# Side-chain swaps in a nanobody against a Gemmatimonadota protein

The target was the ribosomal protein eL8/eL30/eS12/Gadd45 domain-containing protein from Gemmatimonadota.

Target sequence: MKKVLSLIGLGYRAGNVSIGVERVRDDLRAGRTYCVVVAEDASTRAHDKAVRLAIARGIPVIRGPSAQVLGAELGKPPVMVVGMRDRGLTDGILSLELEAVRR

Starting nanobody, numbered sequentially along the chain: QVQLVESGGGSVQAGGSLRLSCAASGRTEDVLFYAWFRQAPGKERENVAVIFRVSDITYYAESVKGRFTISRDNAKNTVYLQMNSLKPEDTAVYYCAAYVVRLDSSGRARFQAYWGQGTQVTVSS

Predicted structure:
């Protein structure tokens, strides 16, 4: 979780992170999103349209930290959902998730 | 390397209920989430519901909220879709899917879906 958060922060500083449901949906439609990260404590209704669009397009969805923690990493109020627009960072995130899921 | 077998489909009158099951086998420990999809004749396949393997997070299509419930029994590696208050518009082939992350031979992470064969649900008015 801490390592995933660091990769999201790196992506944000490089301009490769979409924040919020509408921006994530737009980037998914444009084919610019490589994975979606959802806050563990966010209401599913708040971001379900982005998640279900990602799944329909074969884009992985990862459970992230709390909305407060995610927002803090991005220098923002609580954030419910982000999209990663960088393939390399996505590969790193997915590799970390595979290790976590297997435990 | 996940195999999925759906069961529980059939014909029912409008207003009735059906419970679909999806038995998963193989490397189920690599599964991030399961989903139910459906495809009516002449239409694109659509997501109906999603459930994460290691949490209680679920998602539903707007058209089925309040009527369908997705659930899982990890001890049995089985995913369910309880369908209540069925309508003729729910008529479709229903598919179970499992979504996994794998490392390929170059060490790159891959996201892959595995699909069942589908089970027919027919709702008559």
């Amino acid at each position: 979780m801490k390592k995933v958060l660091s990769l999201i922060g790196l992506g944000y500083r490089a301009g490769n992170v979409s924040i919020g449901v509408e921006r994530v949906r737009d980037d998914l439609r444009a084919g610019r999103t490589y994975c979606v990260v959802v806050a563990e404590d966010a209401s599913t209704r708040a971001h379900d349209k982005a998640v279900r669009l990602a799944i329909a397009r074969g884009i992985p969805v990862i459970r992230g930290p709390s909305a407060q923690v995610l927002g803090a990493e991005l220098g923002k109020p609580p954030v419910m959902v982000v999209g990663m627009r960088d393939r390399g960072l996505t590969d790193g995130i997915l590799s970390l998730e595979l290790e976590a899921v297997r435990r | 390397q996940v195999q999925l077998v759906e069961s529980g489909g059939g014909s029912v009158q409008a207003g009735g209920s059906l419970r679909l099951s999806c038995a998963a086998s193989g490397r189920t420990e690599d599964v991030l989430f399961y989903a139910w999809f459906r495809q009516a004749p002449g239409k694109e396949r659509e997501n109906v519901a999603v459930i994460f393997r290691v949490s209680d997070i679920t998602y539903y299509a707007e058209s089925v909220k309040g009527r369908f419930t997705i659930s899982r029994d990890n001890a049995k590696n089985t995913v369910y879709l309880q369908m209540n208050s069925l309508k003729p518009e729910d008529t479709a082939v229903y598919y179970c899917a499992a979504y996994v992350v794998r490392l390929d031979s170059s060490g790159r992470a891959r996201f892959q879906a595995y699909w069942g064969q589908g089970t027919q649900v027919t709702v008559s008015s």

All structures and binding outcomes here came from computation rather than experiment.

## Phe111→Trp

In the starting nanobody, Phe111 of CDR3 rested on the target's Gly58, Ile59 and Pro60. Predicted affinity fell sharply with tryptophan, and the starting design remained the current lead. No reliable pose emerged; the larger ring may not have fitted against this loop.

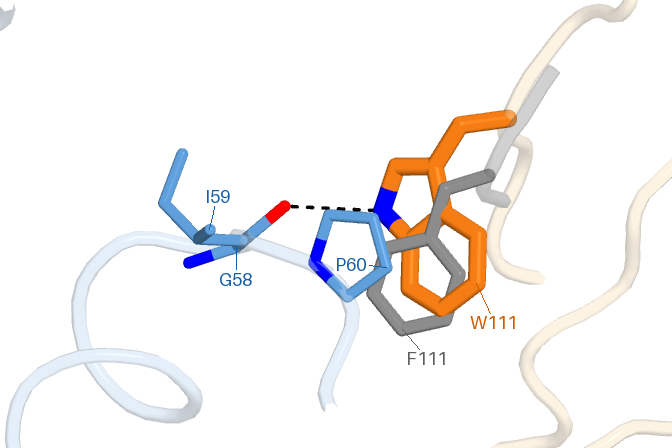
Phe111→Trp beside target Gly58, Ile59 and Pro60, with the old side chain gray, the new one orange and target residues blue. These views use one predicted model apiece and draw its polar contacts as dashes; a bond that most other predictions lack is treated as absent in the text.

## Ala109→Pro

Ala109 in CDR3 touched Asp91 and Leu94 on a target helix. This mutant was predicted to bind better and became the current lead. Proline kept the same partners, so its ring may have helped by stiffening the loop.

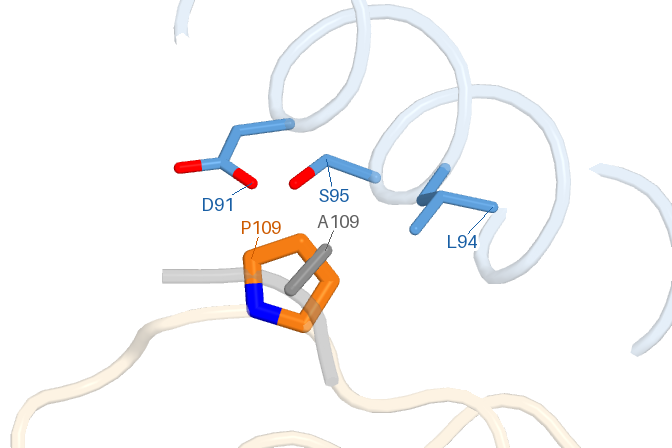
Ala109→Pro beside target Asp91, Leu94 and Ser95.

## Asp30→Glu + Ile57→Phe + Tyr59→Gln + Phe111→Leu

The binder's Asp30 touched target Leu98 and formed a salt bridge with target Arg102. Ile57 met target Arg63, Tyr59 met target His47, and Phe111 covered the Gly58–Pro60 loop. Computed binding went down steeply, and the swaps were dropped. Without a dependable pose, no single swap could be blamed.

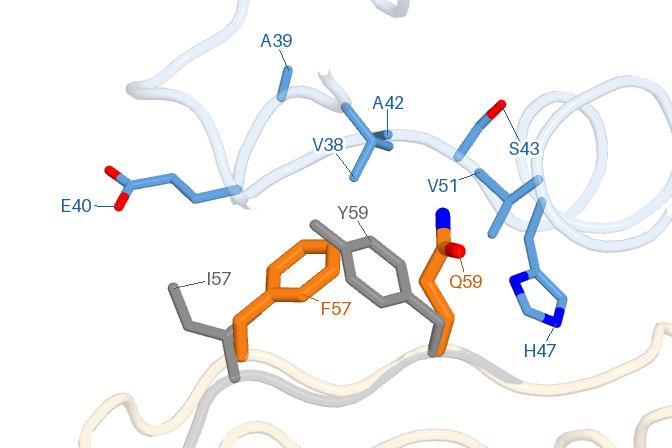
Tyr59→Gln + Ile57→Phe laid onto the earlier pose, with target residues including Ser43, His47 and Val51.

## Phe33→Tyr

Phe33 in CDR1 lay against target Ile55 and Val61. Predicted affinity rose greatly, making this mutant the current lead. Tyrosine preserved both contacts and added a hydrogen bond to the backbone of Val61, in a target strand. Its hydroxyl probably satisfied an exposed backbone group without sacrificing ring packing.

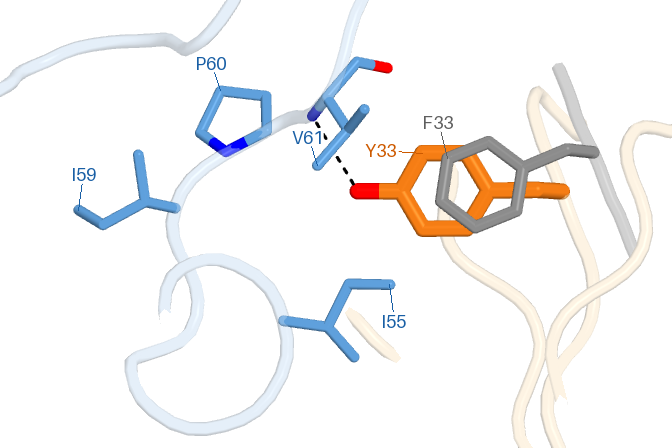
Phe33→Tyr beside target Ile55, Ile59, Pro60 and Val61.

## Leu103→Lys

Leu103 in CDR3 leaned on target Leu98. Computed binding hardly moved, and the swap was not kept. Lysine only grazed target Ser95 and Leu98, suggesting that the leucine contact had contributed little.

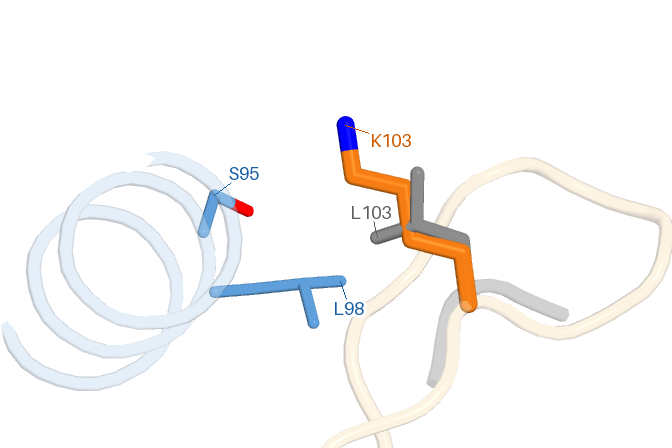
Leu103→Lys beside target Ser95 and Leu98.

## Asp30→Tyr + Tyr33→Arg + Val50→Ile + Phe111→Leu

Asp30 engaged target Leu98 and Arg102, while Phe111 touched target Gly58 and Pro60. Tyr33 and Val50 both met target Ile55, with Tyr33 also bonding to the strand. The modelled interaction got much weaker, so the current lead stood. The mutant could not be placed reliably. Losing Tyr33 was a plausible cause, though it was not isolated.

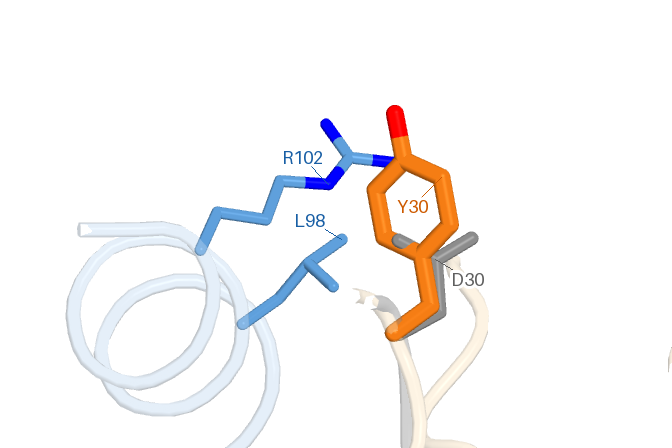
Asp30→Tyr laid onto the earlier pose, beside target Leu98 and Arg102.

## Asp56→Gly

Asp56 in CDR2 had no lasting contact with the target. Predicted affinity was about the same, and aspartate was retained. Glycine found no partner either, as might be expected outside the interface.

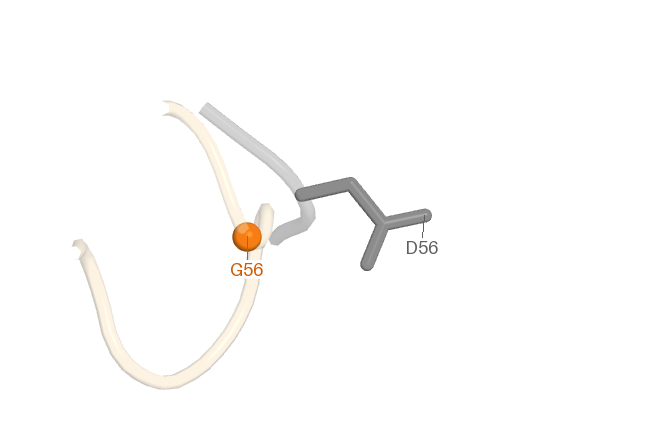
Asp56→Gly, with no target residue near enough to draw.

## Asp30→Gly + Arg102→Pro + Arg108→His + Phe111→Leu

Asp30 paired with target Arg102, whereas the binder's own Arg102 had no consistent partner. Arg108 brushed target Asp91, and Phe111 sat on target Gly58 and Pro60. The mutant was predicted to bind far worse and was set aside.

Gly30 lost the salt bridge and binder Leu103 left target Leu98, although Leu111 still covered the target loop and binder Arg110 gained a salt bridge to Asp91. The missing Asp30 charge or a proline-distorted CDR3 could have been responsible.

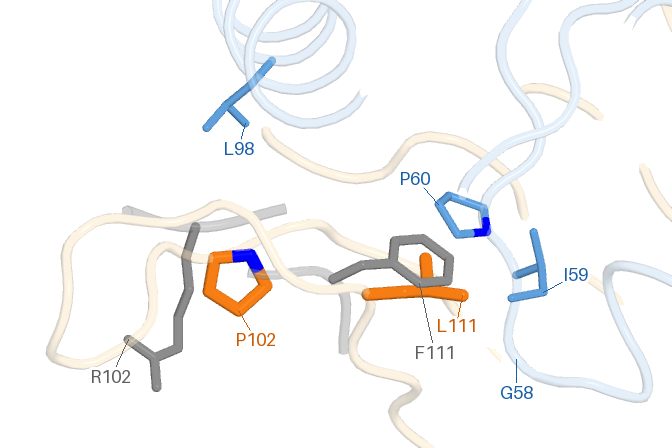
Phe111→Leu + Arg102→Pro with target Gly58, Ile59, Pro60 and Leu98.

## Phe52→Trp + Arg53→Val + Ile57→Ala + Leu103→Lys

In CDR2, Phe52 touched target Val61 and Arg63, Arg53 hydrogen-bonded to the backbone of target Val101, and Ile57 met Arg63. Leu103 rested on target Leu98. Computed binding went up, and all four swaps entered the current lead.

Trp52 kept its packing and added a hydrogen bond to the Val61 backbone, presumably through its ring NH. Val53 lay against target Val101, Ala57 still reached Arg63, and Lys103 made only glancing contact. Binder Val54 gained target Ala100, while Tyr59 traded target Val51 for Arg52 and a hydrogen bond to Asp48. The new strand bond may have helped, but the credit belonged to the set.

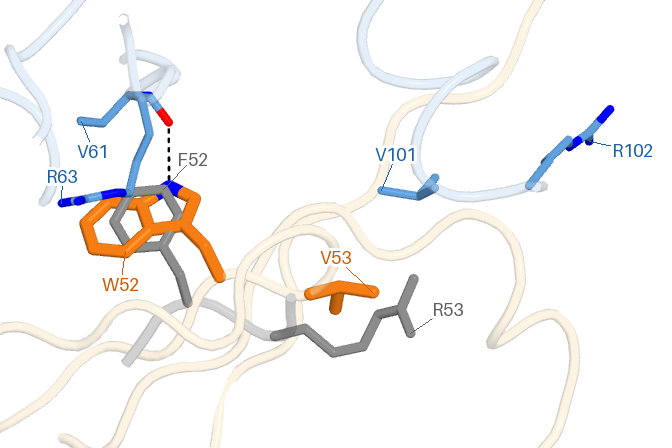
Phe52→Trp + Arg53→Val beside target Val61, Arg63, Val101 and Arg102.

## Trp52→Asp + Val54→Leu + Val101→Met + Pro109→Asn

Trp52 held the target strand, and Val54 touched target Ala100 and Val101. The binder's Val101 met target Leu94 and Leu98, and Pro109 met Asp91 and Leu94. Predicted affinity was far lower, and the mutant was discarded. No trustworthy pose was found; losing both the tryptophan and the proline may have contributed.

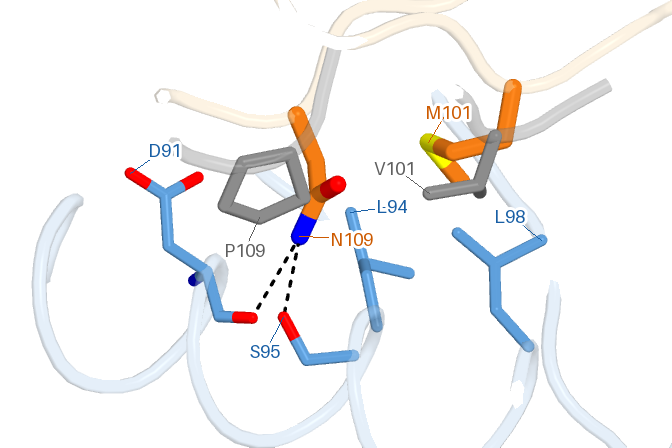
Pro109→Asn + Val101→Met beside target Asp91, Leu94, Ser95 and Leu98.

## Asp30→Asn

Asp30 in CDR1 touched target Leu98 and paired with target Arg102. The modelled interaction held about steady, and the current lead was kept. Asparagine retained Leu98 and hydrogen-bonded to the arginine, while binder Lys103 settled onto Leu98. The charge therefore seemed dispensable when a polar contact replaced it.

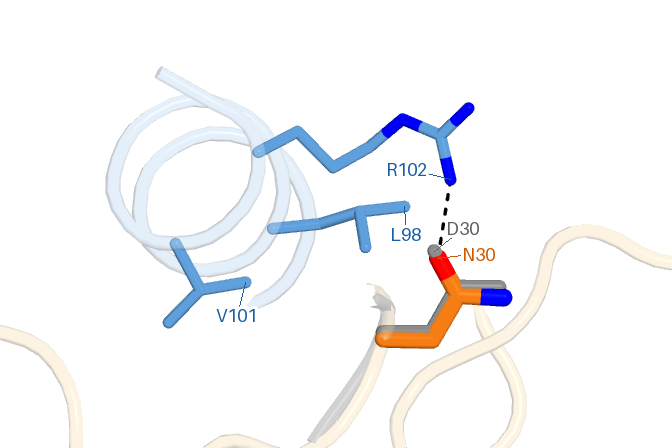
Asp30→Asn beside target Leu98, Val101 and Arg102.

## Leu32→Ser + Val53→Leu + Arg108→Asn + Phe111→Ser

Leu32 and Val53 shared target Val101, with Leu32 also touching Glu97. Arg108 lay near the similarly charged target Arg87, and Phe111 covered target Gly58 and Pro60. Predicted affinity fell a long way, and none of the swaps was kept.

The binder shifted: Ser32 lost steady contact and Tyr33 let go of target Val61. New hydrogen bonds, from Asn108 to Arg87 and between the backbones of Ser111 and Gly58, apparently could not repay the lost packing and strand bond.

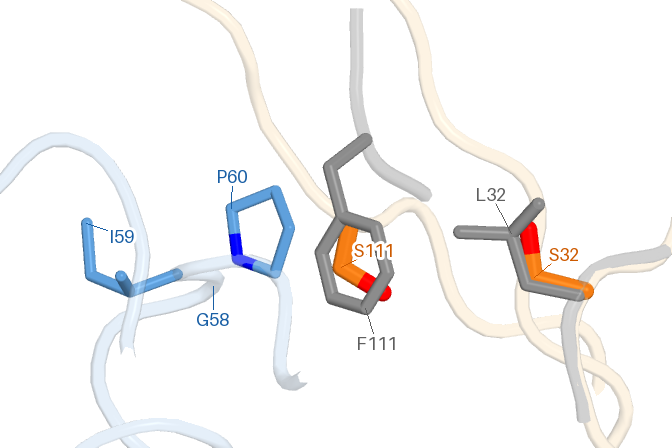
Phe111→Ser + Leu32→Ser with target Gly58, Ile59 and Pro60, the old binder laid onto the new pose.

## Tyr33→Phe + Trp52→Leu + Val53→Thr + Lys103→Val

Tyr33 and Trp52 both bonded to the backbone of target Val61. Val53 touched target Val101, and Lys103 skimmed target Ser95 and Leu98. Computed binding went down heavily, leaving the current lead in place. The pose was uncertain, but neither new side chain at 33 or 52 could hydrogen-bond, which offered a likely explanation.

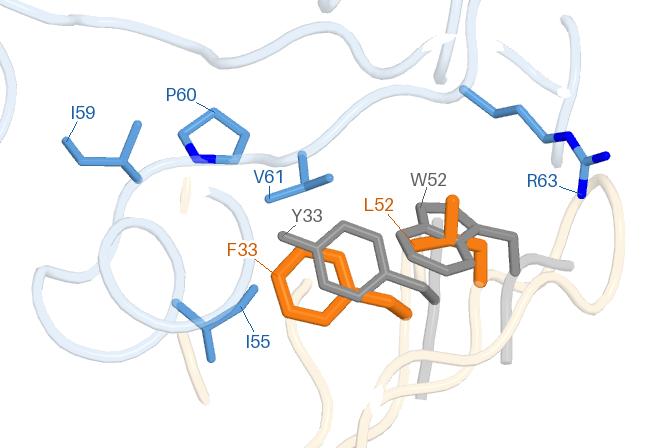
Tyr33→Phe + Trp52→Leu with target residues including Ile55, Val61 and Arg63.

## Asp30→Asn + Trp52→Phe + Val53→Leu + Ala57→Ser

Asp30, Trp52, Val53 and Ala57 engaged target Arg102, Val61, Val101 and Arg63, respectively. The modelled interaction became far weaker, and the mutant was dropped.

Phe52 touched Val61 without bonding to it, Leu53 lost its contact, and binder Tyr59 released target Asp48 and Arg52. Asn30 and Ser57 each hydrogen-bonded to their arginine. Since Asp30→Asn alone had been neutral, the CDR2 swaps were the likelier cause.

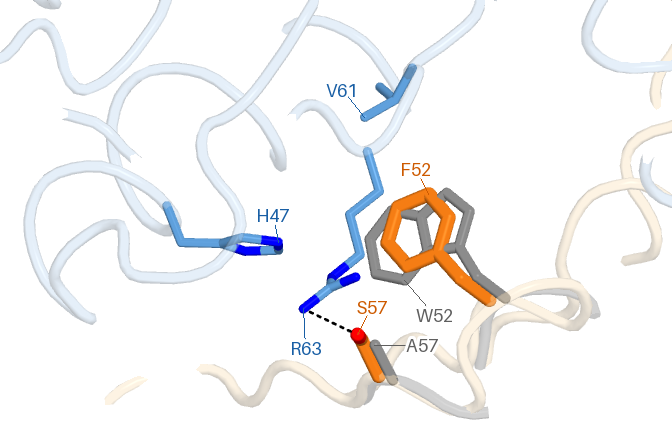
Trp52→Phe + Ala57→Ser beside target His47, Val61 and Arg63.

## Trp52→Thr

Trp52 spanned target Val61 and Arg63 and bonded to the strand backbone. With threonine, predicted affinity was much lower, so tryptophan stayed. Thr52 made no stable contact, and binder Tyr59 again lost target Asp48 and Arg52. The large ring seemed both to reach the strand and to support neighbouring contacts.

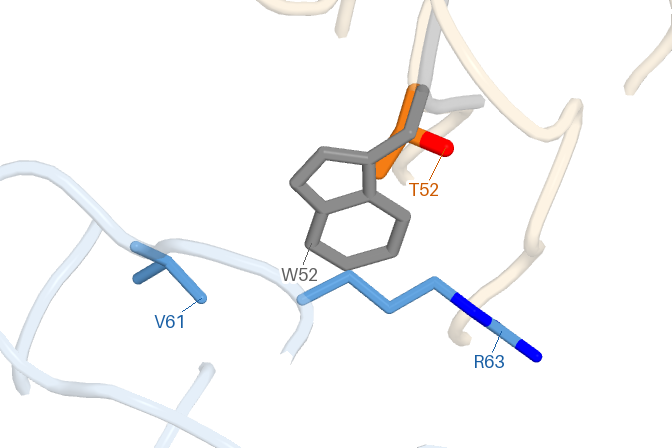
Trp52→Thr beside target Val61 and Arg63.

## Val101→Ile

The binder's Val101, in CDR3, sat against target Leu94 and Leu98. The mutant was predicted to bind about equally well and was not adopted. Isoleucine also reached target Glu97, and binder Lys103 and Phe111 gained packing, but Leu32 and Val53 lost theirs on the target helix. Gains and losses may have cancelled.

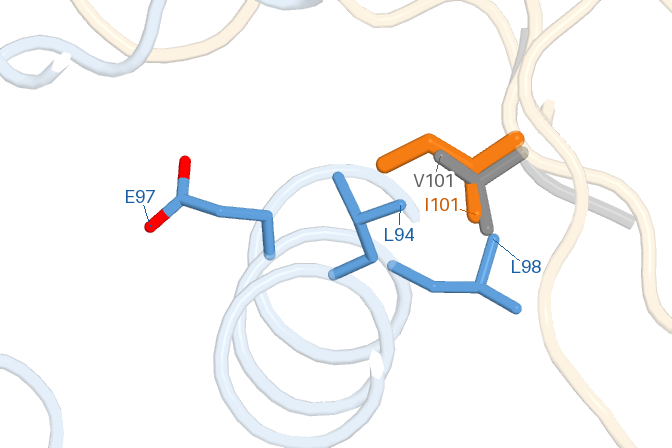
Val101→Ile beside target Leu94, Glu97 and Leu98.

## Trp52→Val

Trp52 supplied packing on target Val61 and Arg63 along with its backbone hydrogen bond. Predicted affinity fell steeply, and the current lead was unchanged. No convincing pose emerged. Together with the threonine result, this suggested that a short branched side chain was insufficient, whether polar or nonpolar.

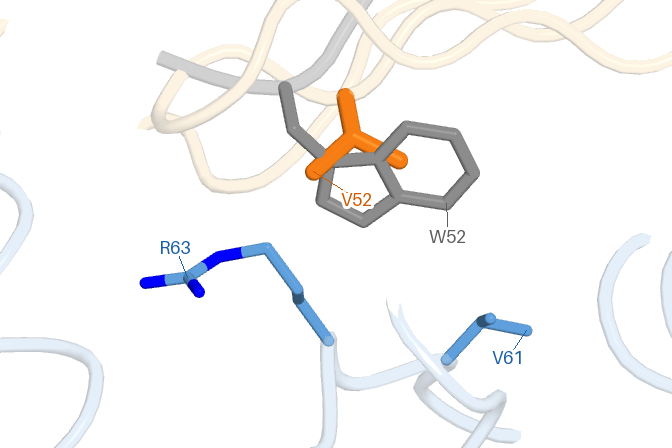
Trp52→Val beside target Val61 and Arg63.

## The resulting design

The best design carried Phe33→Tyr + Phe52→Trp + Arg53→Val + Ile57→Ala + Leu103→Lys + Ala109→Pro and was predicted to bind far better than the starting nanobody.

Final sequence: QVQLVESGGGSVQAGGSLRLSCAASGRTEDVLYYAWFRQAPGKERENVAVIWVVSDATYYAESVKGRFTISRDNAKNTVYLQMNSLKPEDTAVYYCAAYVVRKDSSGRPRFQAYWGQGTQVTVSS

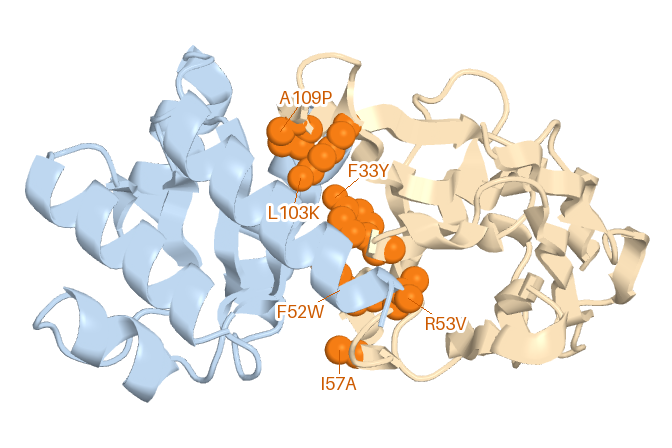
The final complex, with the target pale blue, the binder pale orange and side chains that differ from the start as orange spheres.

## What the target wanted from a binder

The predictions favored aromatic side chains that could also hydrogen-bond to the backbone of target Val61: tyrosine at binder position 33 and tryptophan at 52. Single swaps supported both. Proline was favored over alanine at 109, against target Asp91 and Leu94, and phenylalanine over tryptophan at 111, on the Gly58–Pro60 loop.

Nonpolar binder residues at 32, 53, 54 and 101 lined the target's Leu94–Val101 helical stretch, and Tyr59 met target His47, Asp48 and Arg52, though their separate contributions were less certain. The binder tolerated asparagine at 30, glycine at 56, isoleucine at 101 and lysine at 103.

The predictions argued against short side chains at 52 and extra bulk at 111. Mutants with leucine or serine at 111, or that lost Tyr33, also fared badly, but always carried other swaps too.